# Editing a minibinder against a DUF4265 protein

The target was a DUF4265 domain-containing protein from Actinomadura, and the sequence used may represent only one domain. Its binding site combined exposed strands with neighboring loops, offering backbone hydrogen bonds, nonpolar surfaces and charged side chains.

Target sequence: MNGRPLKATPAPAGASAPYDGLDTSTVGTTDQDTHVHVRAWAGTKPDGEPVYELVPAKRLTDGRYEVVGTPALVLGCAAGDIVTLDETMRVRVLHRGGNLAVQAGPVKEFVPSDVDRLREAMTPLGGLVEAPADLRFIVVTVPAAAGFPHVESIMNEWAATANAEWWYGNVTHDSGTLLNWW

Starting binder, 63 residues: MELKRYYVMGKGNTIYAVLAKDEDDLREIIKSNPYFEPDGLKKFNELFDSLMKQIMRKPGFDV

The predicted pose of the binder on its target:
Amino acid sequence: MNGRPLKATPAPAGASAPYDGLDTSTVGTTDQDTHVHVRAWAGTKPDGEPVYELVPAKRLTDGRYEVVGTPALVLGCAAGDIVTLDETMRVRVLHRGGNLAVQAGPVKEFVPSDVDRLREAMTPLGGLVEAPADLRFIVVTVPAAAGFPHVESIMNEWAATANAEWWYGNVTHDSGTLLNWW
Amino acid sequence: MELKRYYVMGKGNTIYAVLAKDEDDLREIIKSNPYFEPDGLKKFNELFDSLMKQIMRKPGFDV
Repeated sequence: MNGRPLKATPAPAGASAPYDGLDTSTVGTTDQDTHVHVRAWAGTKPDGEPVYELVPAKRLTDGRYEVVGTPALVLGCAAGDIVTLDETMRVRVLHRGGNLAVQAGPVKEFVPSDVDRLREAMTPLGGLVEAPADLRFIVVTVPAAAGFPHVESIMNEWAATANAEWWYGNVTHDSGTLLNWW
Repeated sequence: MELKRYYVMGKGNTIYAVLAKDEDDLREIIKSNPYFEPDGLKKFNELFDSLMKQIMRKPGFDV
């Protein structure tokens, strides 16, 4: 968690190559060259242009990366997954790390107690709850070993209280068909 | 002083996670670093609403 960028380097301007890790917020340590941010496709703006998210990762060999933080917007992966990027910078998971990605957004606005209650519920399962300072959304990384019924029970009860909607980030294809990696 | 994470729009249609003390500090960081869009926080927030509409699904494991 520490080592989140204080400043960010611009995406490579004019480059046709997908990306080369991001280094502006990385501290100079002896194993530092492996810690990068990968620029991954996160969706489409209303004008049709693609938008990208910088995803914290550990560089492996041959264009492979281990995701170290579950993305806020990029779907299909979670922390612990080994991924590559295709020619349109979409994430492709090569090996699943065993975590579910759960995302939540408010109908109106989250307050700090909404996040605190979810943390209390998720910590016993090994779940990590993250949110930006303005509480626009919540991301949960939780081992699939906790079991879908238990995760769903927590998220449904919590969402009713928080007036929120939630979804899995890495359980279904865009089509709605199950990925079945668990 | 505790740093807080914000998400902002930067150049290249890229969303950045930025650590700042508060929104005033964040505005100073954005102003001093040309990689960010000048209204990067506002632009991210407007974009976020649009992206959530694309992503929003029924709650639960019901696909």

All structures and binding effects were computed, not measured, and may be mistaken.

In the starting model, the binder's first strand lay against target Glu130, Pro132 and Ala133, while its second paired with the backbone of target Tyr52 and Leu54. Its second helix reached target Val51, Leu73, Arg136, Phe137 and Trp167. Each round edited the reference, meaning the best design so far, and every edit named is in the binder.

## Round 1: Tyr7Phe/Ile15His

When Tyr7Phe/Ile15His was introduced, predicted binding declined sharply, and the starting design remained the reference. Binder Tyr7, in the first strand, had rested on target Ala72, Pro132 and Phe137. Binder Ile15, in the second, had touched target Val51 and Leu73 while making the strand-pairing hydrogen bonds. The variant could not be placed reliably. A polar histidine may suit that nonpolar surface poorly, but the loss of the tyrosine hydroxyl could also have mattered.

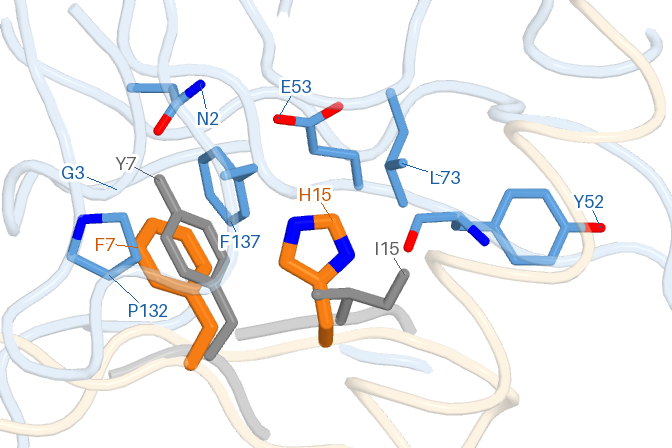
Ile15His and Tyr7Phe near target Tyr52, Leu73, Pro132 and Phe137, with old side chains gray, new ones orange and target residues blue. In every panel, a dashed line is a polar contact in that particular model; a bond that most other predictions lack is treated as absent in the text.

## Round 2: Ile29Lys/Phe61Gln

The Ile29Lys/Phe61Gln change left predicted affinity about the same, and the reference stood. Binder position 29, in the first helix, had no lasting target contact with either residue. Phe61, in the binder's tail, had nestled against target Phe148, Tyr168, Val171, Leu178 and Trp182. In a shifted pose, glutamine lay on target Trp167 instead, suggesting that the original hydrophobic contacts were dispensable.

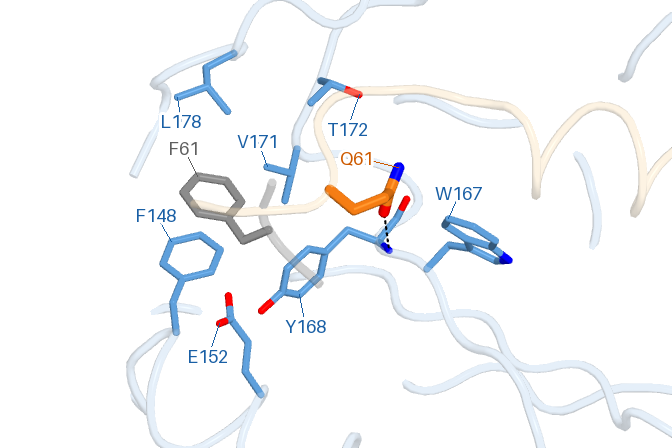
Phe61Gln with target Phe148, Trp167, Tyr168, Val171 and Leu178.

## Round 3: Met9Pro/Phe36Ile

Engineered into the reference, Met9Pro/Phe36Ile loosened modelled binding and was discarded. Binder Met9 had only grazed target Val51, and proline made no steady contact, while loop residue Ile36 gained one with target Leu22. The pose moved: binder Tyr7 left target Ala72, and binder Asn13 lost its hydrogen bond to the backbone of target Pro50, although other packing appeared. Proline lacks an amide hydrogen and may have disturbed the first strand, but its effect was not isolated.

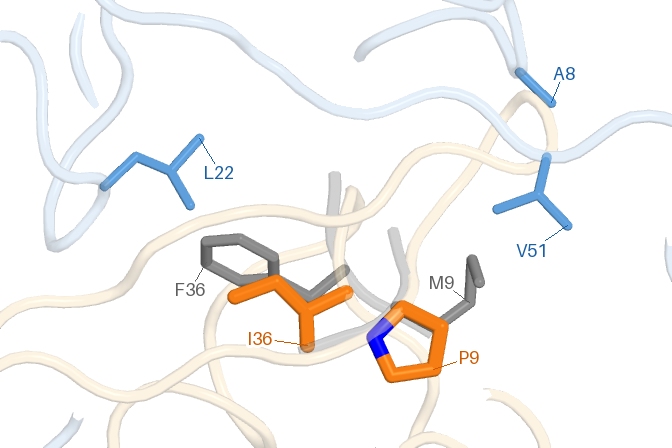
Phe36Ile and Met9Pro with target Ala8, Leu22 and Val51.

## Round 4: Asn13Asp/Ile55Val

With Asn13Asp/Ile55Val present, the binder's predicted hold barely changed, so neither edit was kept. Asn13, in the loop between the binder's strands, had hydrogen-bonded to target Lys45 and the Pro50 backbone. Aspartate gave up the Pro50 bond but formed a salt bridge with Lys45, plausibly an even trade. In the second helix, the smaller Val55 touched target Leu75 instead of Trp167 as the pose shifted.

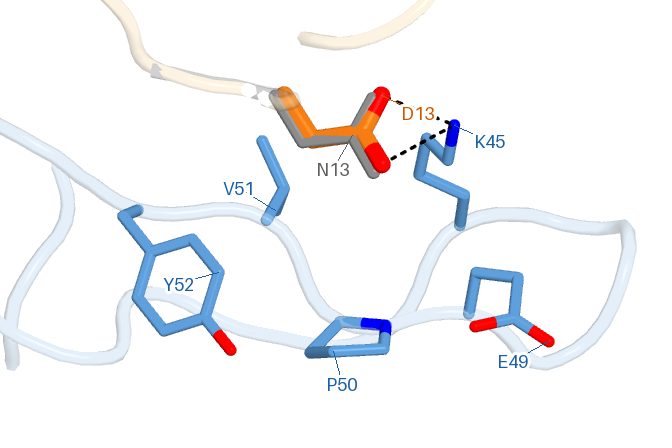
Asn13Asp with target Lys45, Pro50 and Tyr52.

## Round 5: Tyr35Phe/Phe61Tyr

When Tyr35Phe/Phe61Tyr was introduced, computed binding held roughly steady, and the reference was retained. Binder loop residue 35, previously without a stable partner, now met target Pro18. Binder Tyr61 left the hydrophobic patch for target Trp167 in a shifted pose, as glutamine had. The tail appeared to have more than one acceptable resting place.

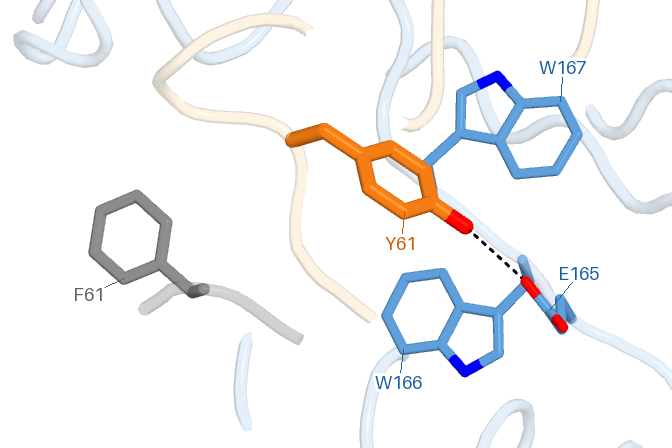
Phe61Tyr with target Glu165, Trp166 and Trp167, the old binder laid onto the new pose.

## Round 6: Asn13Tyr/Leu19Tyr

The Asn13Tyr/Leu19Tyr change decreased predicted affinity and was dropped. The pose shifted, and binder Tyr13 kept its backbone pairing with target Tyr52 but exchanged the hydrogen bonds to target Lys45 and Pro50 for packing on Glu49. In the second strand, binder position 19 lost target Pro5 and Leu6 and merely brushed the target's own Tyr19. Unlike aspartate, a bulky ring at position 13 offered no salt bridge in compensation, a possible reason for the decline.

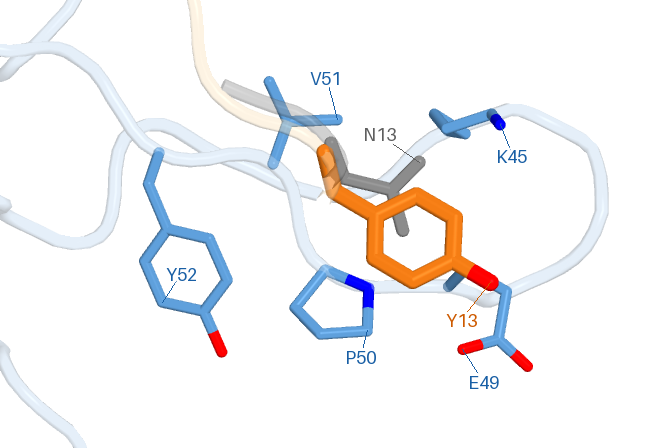
Asn13Tyr with target Lys45, Glu49, Pro50 and Tyr52.

## Round 7: Arg5Lys/Phe48Glu

Engineered into the reference, Arg5Lys/Phe48Glu approximately preserved modelled binding and was not adopted. Binder Lys5 kept the first strand's salt bridge to target Glu130 and backbone bond to Ala133. In the second helix, Phe48 had lain against target Leu73, Arg136 and Phe137. Glutamate lost Leu73 but still touched Phe137 and formed a salt bridge with Arg136. Charge pairing, or contacts gained elsewhere as the pose moved, may have offset the missing ring.

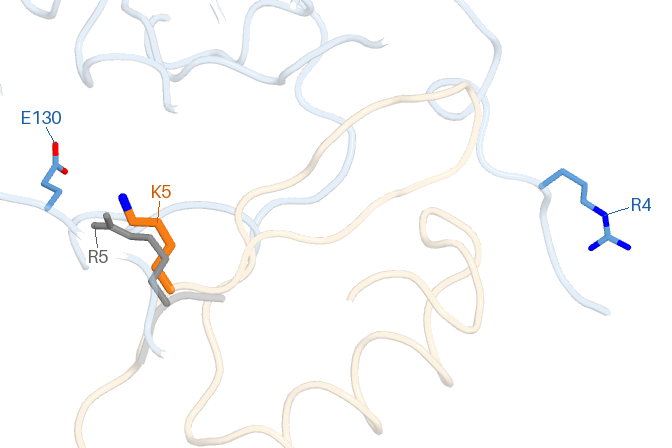
Arg5Lys with target Arg4 and Glu130.

## Round 8: Phe48Trp/Pro59Gly

With Phe48Trp/Pro59Gly present, the predicted hold stayed much the same, as did the reference. Binder Trp48 retained target Leu73 and Phe137 but not Arg136, so this surface seemed to accommodate a larger ring without rewarding it. Position 59, at the end of the second helix, made no steady contact as proline or glycine, though nearby binder Phe61 picked up target Trp166.

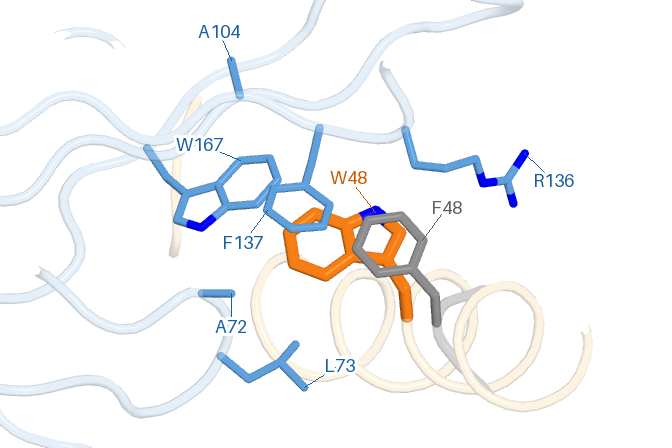
Phe48Trp with target Leu73, Arg136 and Phe137.

## Round 9: Thr14Val/Tyr35Asp

When Thr14Val/Tyr35Asp was introduced, predicted binding was little altered, and the edits were set aside. Binder Thr14, in the second strand, had hydrogen-bonded to target Arg39 and packed against it and Leu54. Valine, similar in shape but lacking the hydroxyl, kept the packing and added target Tyr52. In the shifted pose, binder Gly12 also lost its bond to Arg39, and Asp35 found no partner. Added packing may have balanced the lost polar contacts.

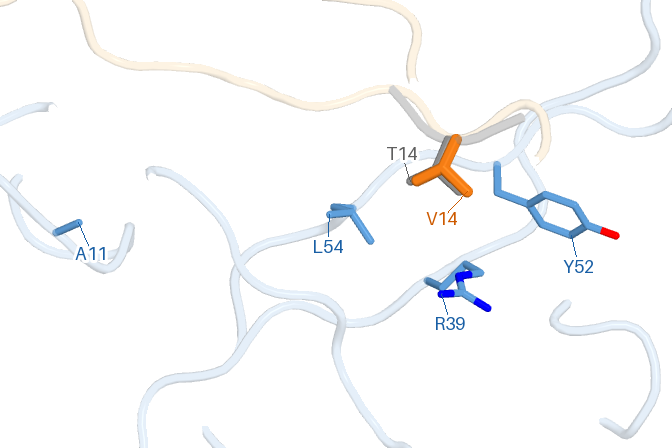
Thr14Val with target Arg39, Tyr52 and Leu54.

## Round 10: Tyr6Leu/Gly60Ile

The Tyr6Leu/Gly60Ile change greatly decreased predicted affinity and was rejected. Binder Tyr6, in the first strand, had rested on target Ala133, whereas Gly60 in the tail had no regular partner. No trustworthy pose emerged, so contacts could not explain the result. The ring may have supported the binder's sheet, or glycine may have allowed a turn that a branched residue resists.

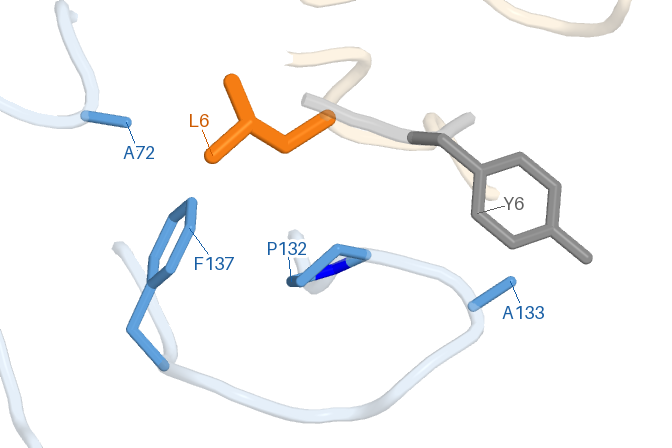
Tyr6Leu with target Ala72, Pro132, Ala133 and Phe137.

## Round 11: Arg5Lys/Leu19Phe

Engineered into the reference, Arg5Lys/Leu19Phe left modelled binding essentially intact and was not carried forward. This time binder Lys5 kept only the backbone bond to target Ala133, without the Glu130 salt bridge. Binder Phe19 gave up target Pro5 and Leu6 and just skimmed Ala15. Neither lost interaction appeared essential.

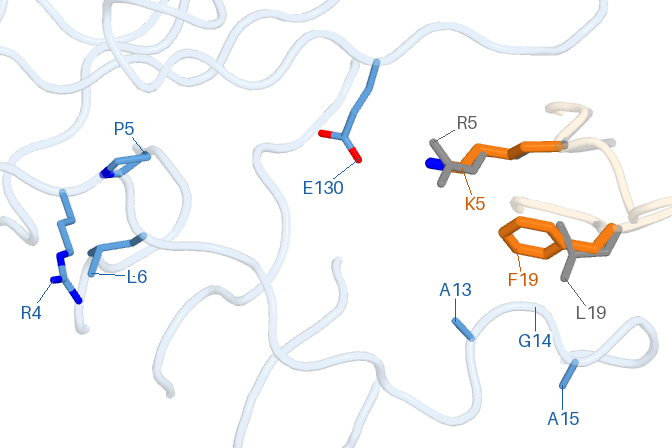
Arg5Lys and Leu19Phe with target Pro5, Leu6, Ala15 and Glu130.

## Round 12: Asn45Arg/Phe61Tyr

With Asn45Arg/Phe61Tyr present, the computed hold was about equal, leaving the reference in place. Binder Asn45, in the second helix, had hydrogen-bonded to target Arg136. Arginine formed a salt bridge with target Asp134 but brought positive charge close to Arg136, so attraction and repulsion may have cancelled. The pose shifted, binder Phe48 lost Arg136, and Tyr61 had no steady contact.

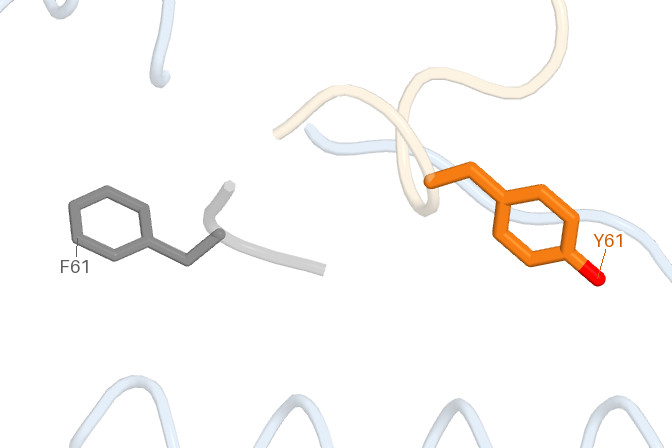
Phe61Tyr with the old binder laid onto the new pose and no target residue near enough to draw.

## Round 13: Leu19Phe/Gly60Ser

When Leu19Phe/Gly60Ser was introduced, predicted binding stayed about level, and the reference was unchanged. Binder Phe19 again lost target Pro5 and Leu6, and Ser60, like glycine, made no lasting contact. Glycine was thus not obligatory at position 60, although a small serine says little about tolerance for isoleucine.

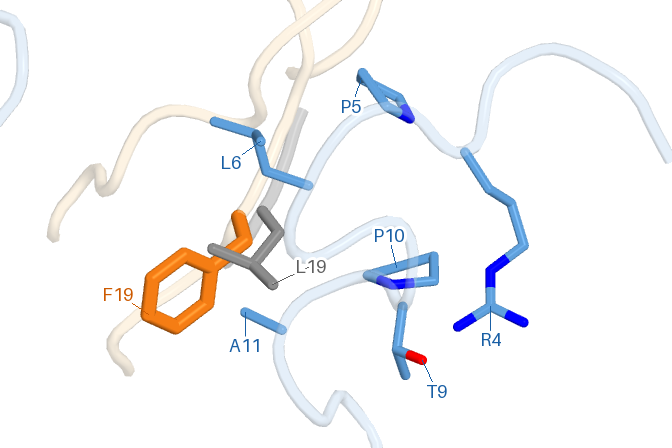
Leu19Phe with target Pro5, Leu6 and Pro10.

## Round 14: Tyr16His/Asp49Pro

The Tyr16His/Asp49Pro change increased predicted affinity, and this variant became the reference. In the second strand, binder His16 kept tyrosine's contact with target Leu54 and added target Tyr19. In the second helix, Pro49 gave up aspartate's salt bridge and scarcely reached target Arg136. As the pose shifted, binder Asn13 gained packing on target Lys45, and binder Thr14 on target Tyr52. Closer seating of the strand may have outweighed the lost bridge, but neither edit could be credited alone.

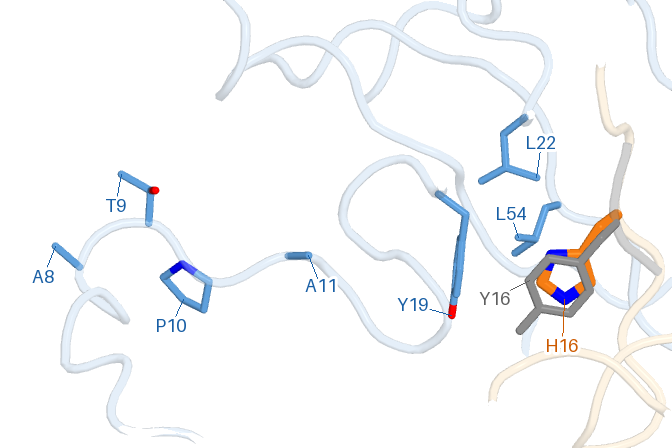
Tyr16His with target Tyr19, Leu22 and Leu54.

## Round 15: Asn33Asp/Pro59Ala

Engineered into the new reference, Asn33Asp/Pro59Ala tightened modelled binding, and both edits were carried forward. Binder loop position 33 had no steady contact before or after. Ala59 lay on target Trp167, which proline had not, and binder Phe61 gained target Glu165. The pose shift cost binder Phe44 its contact with target Phe137, and binder Phe48 and Leu51 theirs with target Leu73. Alanine favors helices and may have settled the helix end against Trp167, although Asp33 could also have contributed.

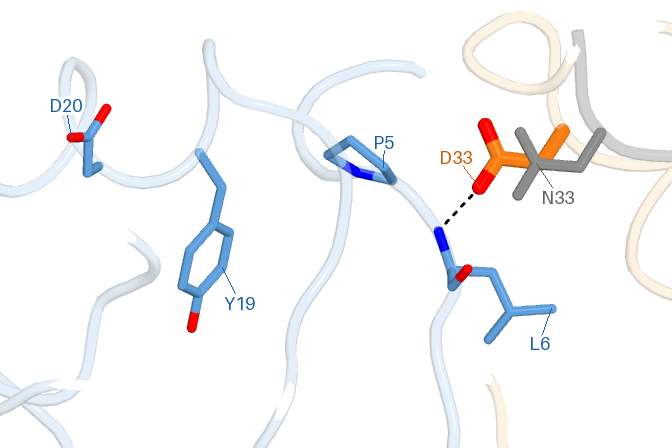
Asn33Asp with target Pro5, Leu6, Tyr19 and Asp20.

## Round 16: Gln54Ser/Phe61His

With Gln54Ser/Phe61His present, the predicted hold loosened, so the previous reference stood. Binder Gln54, in the second helix, had hydrogen-bonded to the backbone of target Thr44, a contact the shorter serine lost. Binder His61 stayed on target Trp167 and made hydrogen bonds to Glu165 and the Trp166 backbone, while binder Asn13 lost packing on target Lys45 as the pose moved. Position 61 had tolerated polar residues in earlier designs, making the lost Thr44 bond a plausible but unproven cause.

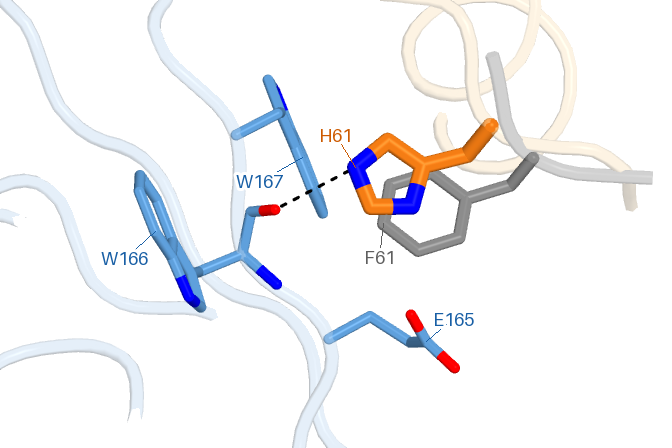
Phe61His with target Glu165, Trp166 and Trp167.

## The best design

The best design came from round 15 and carried Tyr16His/Asn33Asp/Asp49Pro/Pro59Ala. It was predicted to bind far better than the start, with a confidently modelled interface.

Final sequence: MELKRYYVMGKGNTIHAVLAKDEDDLREIIKSDPYFEPDGLKKFNELFPSLMKQIMRKAGFDV

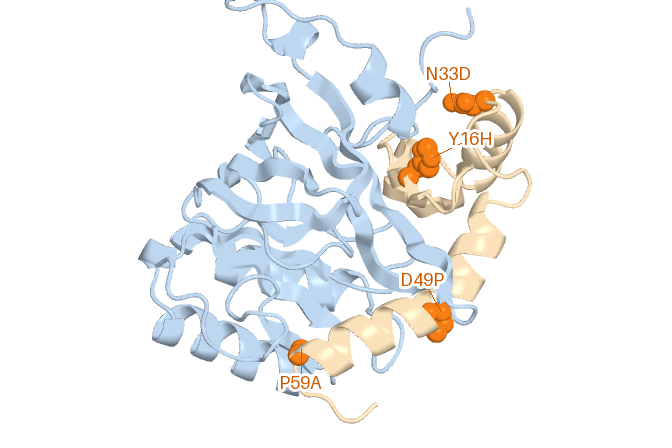
The whole final complex, with the target pale blue, the binder pale orange and side chains that differ from the start as orange spheres.

## What this target wants from a binder

The predictions favored backbone pairing at both binder strands: Arg5 with target Ala133, and Asn13 and Ile15 with target Tyr52 and Leu54. Around these bonds, the best design placed aromatic binder residues at 6 and 7 against the target's Pro132 to Phe137 loop, and nonpolar Ile15 on target Val51. Position 13 suited a small polar or acidic partner for target Lys45, position 14 a compact branched residue, and position 16 a ring against target Leu54.

Along the second helix, the favored design set nonpolar Leu47 and Leu51 against target Val51, and Met52, Ile55, Met56 and Ala59 around target Trp167, with Gln54 long enough to reach target Thr44. Binder positions 48 and 61 accepted varied chemistry, and individual salt bridges appeared expendable.

The predictions disfavored variants with proline in the first strand, tyrosine at 13, serine at 54, histidine at 15, or leucine at 6. Each came with a second edit that may share the blame, so these remain cautions rather than rules.